# A minibinder for a Leptospiraceae gamma-glutamylcyclotransferase family protein

The target, from a Leptospiraceae bacterium: MQRVFVYGTLKRGFRLHHNMREARFLGTGFVDGFAMYRVEWYPAIIETQDQPGRIFGEVFEVNDDTLAILDEVEDRGILYERFTRQVQMLSGLEGTVEALLYVYLDSIEGQERIHTGRFDSPD

The 67-residue starting binder: SEEEIREVVKEYAKKFNLYEDGLWRLVQDVFEGKMSLEELRKILLDHDPPPEVVDEFISKLEKLMEQ

The predicted pose of the binder on its target:
Amino acid sequence: MQRVFVYGTLKRGFRLHHNMREARFLGTGFVDGFAMYRVEWYPAIIETQDQPGRIFGEVFEVNDDTLAILDEVEDRGILYERFTRQVQMLSGLEGTVEALLYVYLDSIEGQERIHTGRFDSPD
Amino acid sequence: SEEEIREVVKEYAKKFNLYEDGLWRLVQDVFEGKMSLEELRKILLDHDPPPEVVDEFISKLEKLMEQ
């Protein structure tokens, strides 16, 4: 079992959440040190020291099969790569927890920054 | 004052079923101009609280921040 922090279309009520149907919801939280951008219908985050932001999202517990599905959906190694980061919990689990998150590998040049770090386009 | 705001955060964190330290960090973002009160409202509503309780909290913060 692994913990995954999702901040975009995999969140509850969002376009791709069906890929999480076997995942267990553990709570809400945020990660610091990233900037969020809009890429068409989905968000992308990059780690940055230049005006870093706070990214809001959800933490799930996933098995190996679900993690493999997420890696495929995120085109791991090409479009995104996953890393372990500390998540400050707002609800559910207490304190800070380690979780995997997907960080964008492609260019964000010309993309609109989502300064709030909160993705709210469920469709 | 910061002390007054901290007490409001402590009270409302219980009402929202959120951890006090987490909510405090969000309120500090508002105080520092990194987040608007409207964006804070949206984040709180993501947790399905009673909307009138959110409105009470935002109103109290707004009054305290005017000074």

The site lies across the target's strands and neighboring loops. The binder's L26, M35 and I43 meet the target's F56, while a binder loop carrying L18 and Y19 runs beside the target's L90. The binder's D29 and D46 form salt bridges with the target's R54 and R118.

All structures and changes in binding here are computed predictions, not measurements. Each round makes one or two swaps in the working design, the best binder so far, and is judged against it.

## Across the target's strands

After R25Q and E39R, is the binder predicted to bind more or less avidly? Far less, it seems. In helix 2, R25 rests on the target's F30 and hydrogen-bonds to its Q88; in helix 3, E39 lies against its T116. The variant has no reliable pose. Shortening one side chain or reversing the other's charge could each be responsible.

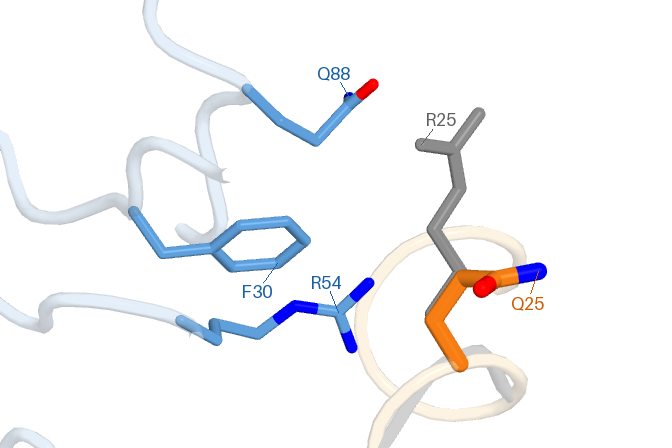
R25Q overlaid on the earlier pose near F30, R54 and Q88, with the old side chain gray, the new one orange and target residues blue. These views use one predicted model apiece and draw its polar contacts as dashes; the discussion ignores those that don't recur across predictions.

Do Y19F and D21Q weaken or strengthen the predicted association? They strengthen it, and both enter the working design. F19 gives up tyrosine's hydrogen bond to the target's G92 backbone, keeps the backbone bond to L90 and adds packing on M89. Q21 grazes the target's Q88, and the binder's R25 gains a salt bridge to D32, though near the like-charged R54. This round cannot divide the credit.

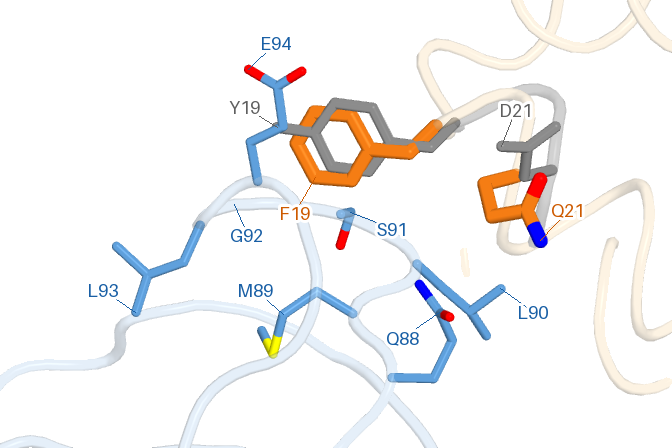
Y19F and D21Q beside target residues Q88 through E94.

If the working design acquires L18V and L26Y, which way would binding move? Sharply downward, most likely. The loop's L18 leans on the target's L90, and L26 in helix 2 sits against its F30, F56 and L90. No dependable pose emerges. Tyrosine may crowd that hydrophobic patch, but valine's shorter reach could matter too.

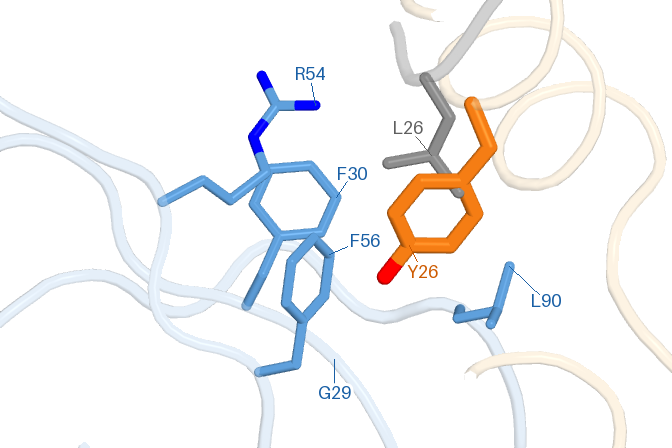
L26Y with the target's F30, R54, F56 and L90.

After I43Y, is modelled binding more or less avid? Much less. I43, in helix 3, packs against the target's F56, and with tyrosine the complex cannot be placed with confidence. A large ring with a polar tip probably fits poorly there.

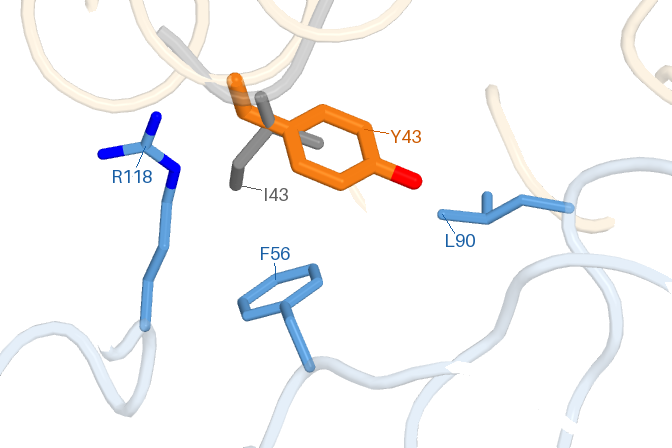
I43Y overlaid on the earlier pose near the target's F56, L90 and R118.

## The edges of the site

Does Q21E weaken or strengthen the predicted association? Neither, so Q21 stays. Both side chains only brush the target's Q88. The binder's R25 loses its bridge to D32 but also its closeness to R54, changes that may offset each other.

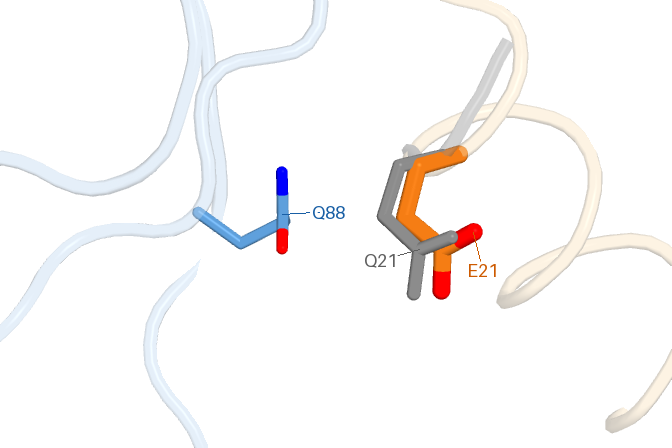
Q21E beside the target's Q88.

With H47S, where would binding go? Steeply downward, the prediction says. At the end of helix 3, H47 both hydrogen-bonds to the target's T28 and packs against it. Serine keeps only the bond, and new contacts from the binder's L18 and K42 do not compensate. The ring's bulk appears to matter.

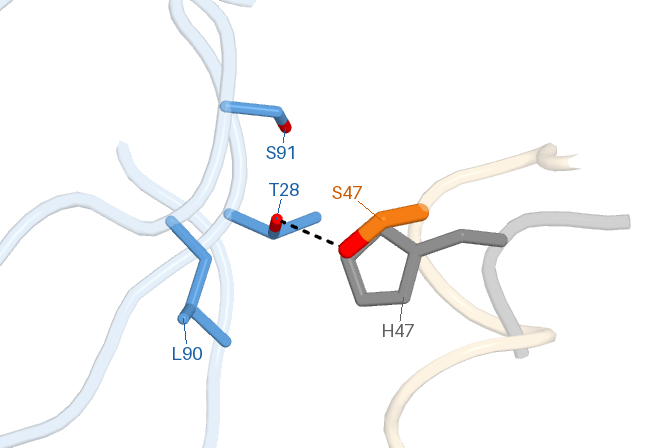
H47S with the target's T28, L90 and S91.

After F19Y, is the binder expected to bind more or less avidly? Apparently neither, and F19 remains. Tyrosine recovers the hydrogen bond to the target's G92 and loses the packing on M89. Since this variant is the start plus D21Q, that swap probably explains the earlier gain.

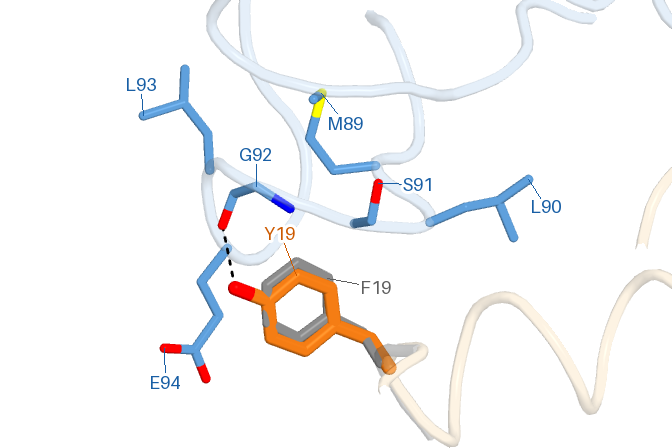
F19Y beside target residues M89 through E94.

Does I43L weaken or strengthen the modelled association? It weakens it. Leucine still meets the target's F56, so the contacts do not explain the loss. Isoleucine's particular branching may fit better.

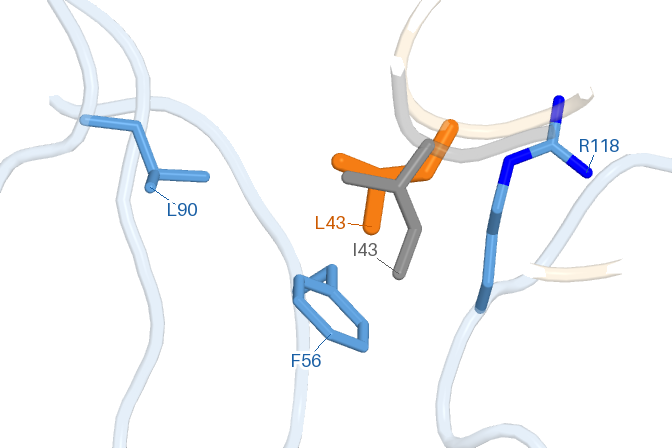
I43L with the target's F56, L90 and R118.

If the working design takes on N17R, which way would binding move? Far downward, most likely. Asparagine and arginine alike scarcely reach the target's L90 and S91, so the contacts offer no reason. The swap might disturb the shape of the binder's loop.

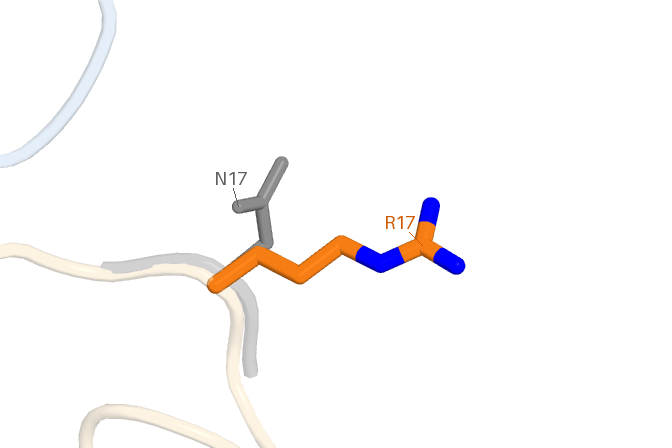
N17R, with no target residue close enough to be drawn.

## The binder's loop and its helix faces

After R25E and I43K, is predicted binding more or less avid? Far less. R25 lies on the target's F30, bridges to its D32 and hydrogen-bonds to its Q88, while I43 covers its F56. The variant's pose is uncertain. Glutamate would face the acidic D32, and lysine would bring charge to a hydrophobic contact; either could do the damage.

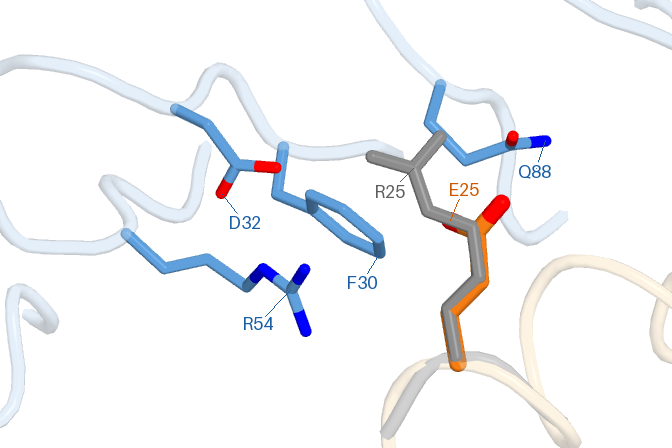
R25E overlaid on the earlier pose near the target's F30, D32, R54 and Q88.

Do N17H and L18V weaken or strengthen the computed association? They weaken it greatly. H17 stays at the fringe of the target's L90 and S91, and V18 still packs on L90, but the binder's H47 loses its packing on T28. A change in this loop may shift how the binder sits, though neither swap is tested alone.

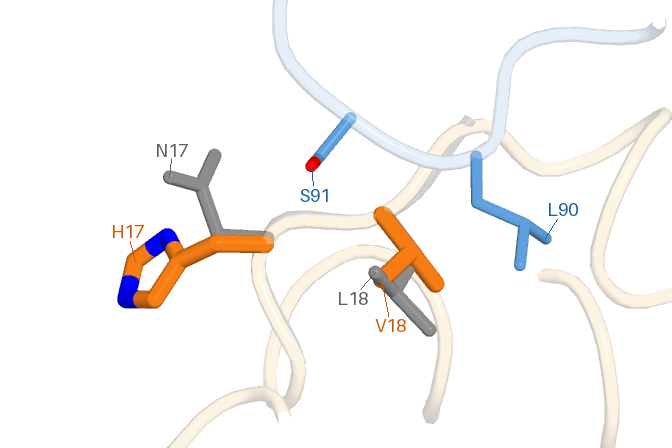
N17H and L18V beside the target's L90 and S91.

With F19M and G22N, where would binding go? Sharply downward, most likely. F19 spreads along the target's M89 through E94, and G22 in helix 2 lightly touches its F30, Q88, M89 and L90. No trustworthy pose results. Methionine could cover less surface, or asparagine could lack room.

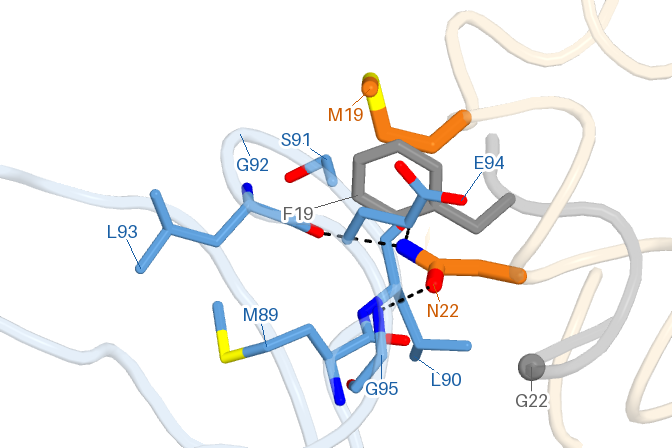
F19M and G22N beside target residues M89 through G95.

After F19M alone, is the binder predicted to bind more or less avidly? Apparently neither, so F19 stays. Methionine touches fewer target residues, just L90, L93 and E94, but preserves the backbone bond to L90. The ring seems dispensable, which points to G22N as the cause of the previous loss.

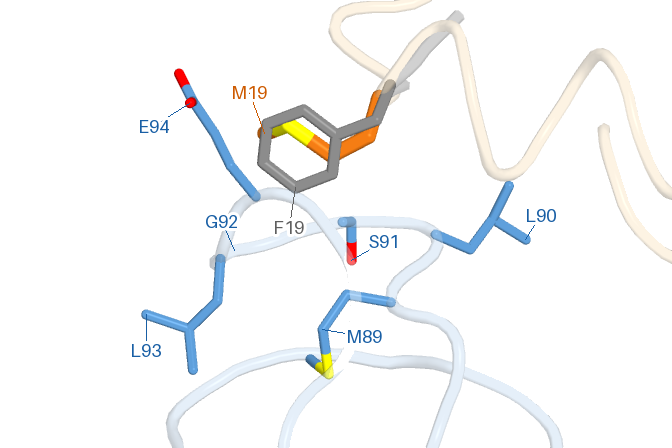
F19M beside target residues M89 through E94.

Do G22V and I43L weaken or strengthen the predicted association? They weaken it severely. Valine adds bulk where glycine lies close to the target's F30 and L90, leucine replaces the isoleucine on its F56, and the model finds no convincing pose. I43L alone costs less, suggesting again that position 22 has little room.

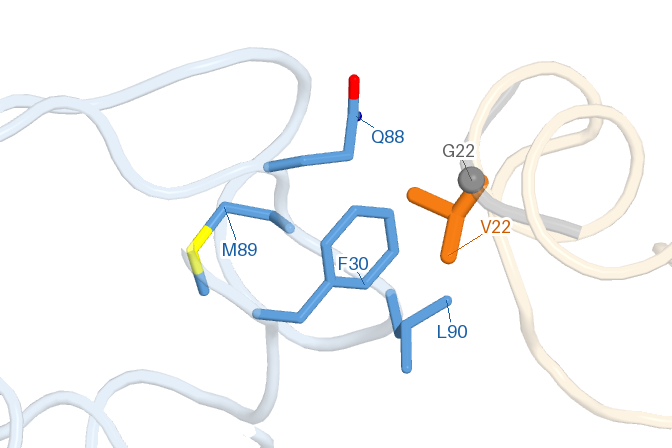
G22V overlaid on the earlier pose near the target's F30, Q88, M89 and L90.

If the working design acquires L26V, which way would binding move? Upward, most likely, and the swap is carried forward. Valine keeps the contacts with the target's F30 and F56 and gives up L90. No contact is gained, but a smaller hydrophobic side chain may let helix 2 settle more comfortably.

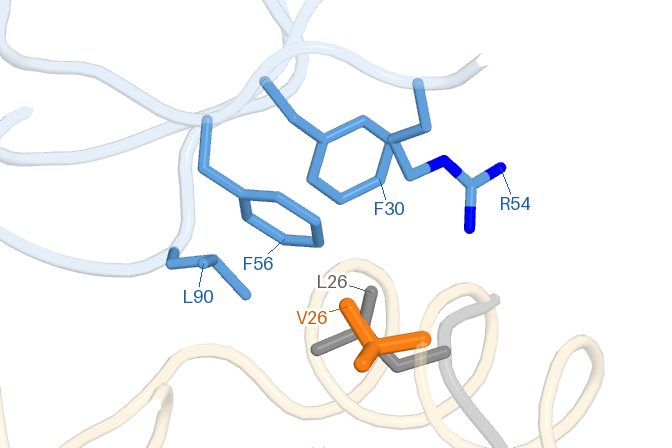
L26V with the target's F30, R54, F56 and L90.

After V26Q and H47N, is modelled binding more or less avid? Much less. V26 packs on the target's F30 and F56, and H47 bonds to and rests on its T28; the variant cannot be positioned reliably. Glutamine puts a polar group against aromatic rings and asparagine removes histidine's ring, so both are plausible causes.

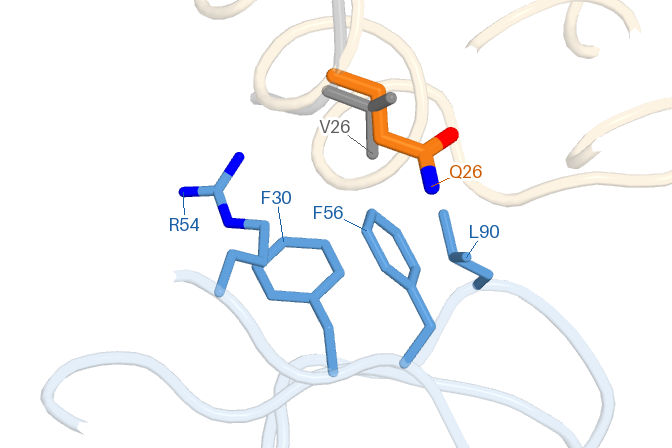
V26Q overlaid on the earlier pose near the target's F30, R54, F56 and L90.

Does F19S weaken or strengthen the predicted association? It strengthens it, and joins the working design. Serine gives up most of the ring's packing but keeps its contact and backbone bond with the target's L90, adding hydrogen bonds to the M89 backbone and to E94. The binder's L18 now packs on L90 and S91, and its Q21 on Q88. Well-placed hydrogen bonds seem worth more here than bulk.

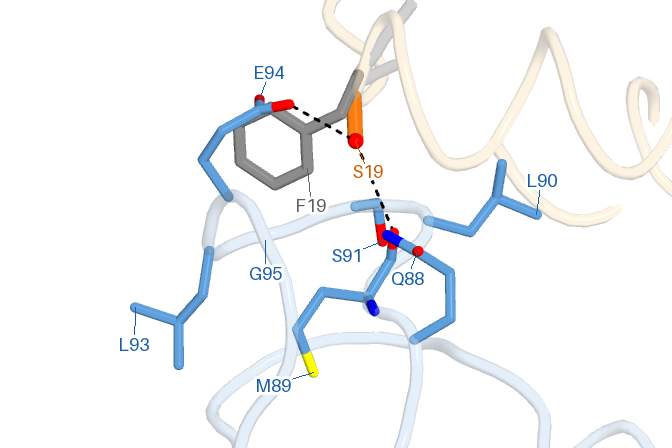
F19S with the target's Q88, M89, L90, S91 and E94.

## The whole interface

The best design carries Y19S, D21Q and L26V relative to the start. It is predicted to bind far better, with a confidently modelled interface.

Its sequence: SEEEIREVVKEYAKKFNLSEQGLWRVVQDVFEGKMSLEELRKILLDHDPPPEVVDEFISKLEKLMEQ

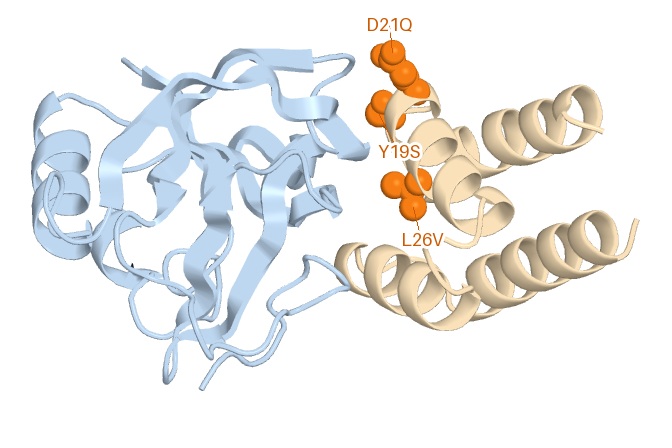
The final complex, with the target pale blue, the binder pale orange and side chains that differ from the start as orange spheres.

The predictions favor compact hydrophobic side chains over the target's F30 and F56: valine at binder position 26 and isoleucine at 43, alongside M35. At 22 they favor glycine. Beside the target's M89 through E94, they prefer serine at 19, with the backbone bond to L90 that tyrosine, phenylalanine and methionine also make. Histidine at 47 supplies both packing and a hydrogen bond to the target's T28, and glutamine or glutamate serves at 21.

Around this center, the favored design pairs its R25 with the target's D32, its D29 with R54, and its E39 and D46 with R118, although none of these charges is tested alone.

The predictions argue against tyrosine or leucine at 43, serine at 47, arginine at 17 and added bulk at 22. Replacing L18 or R25, or putting tyrosine or glutamine at 26, also looks risky, but that evidence comes only from paired swaps.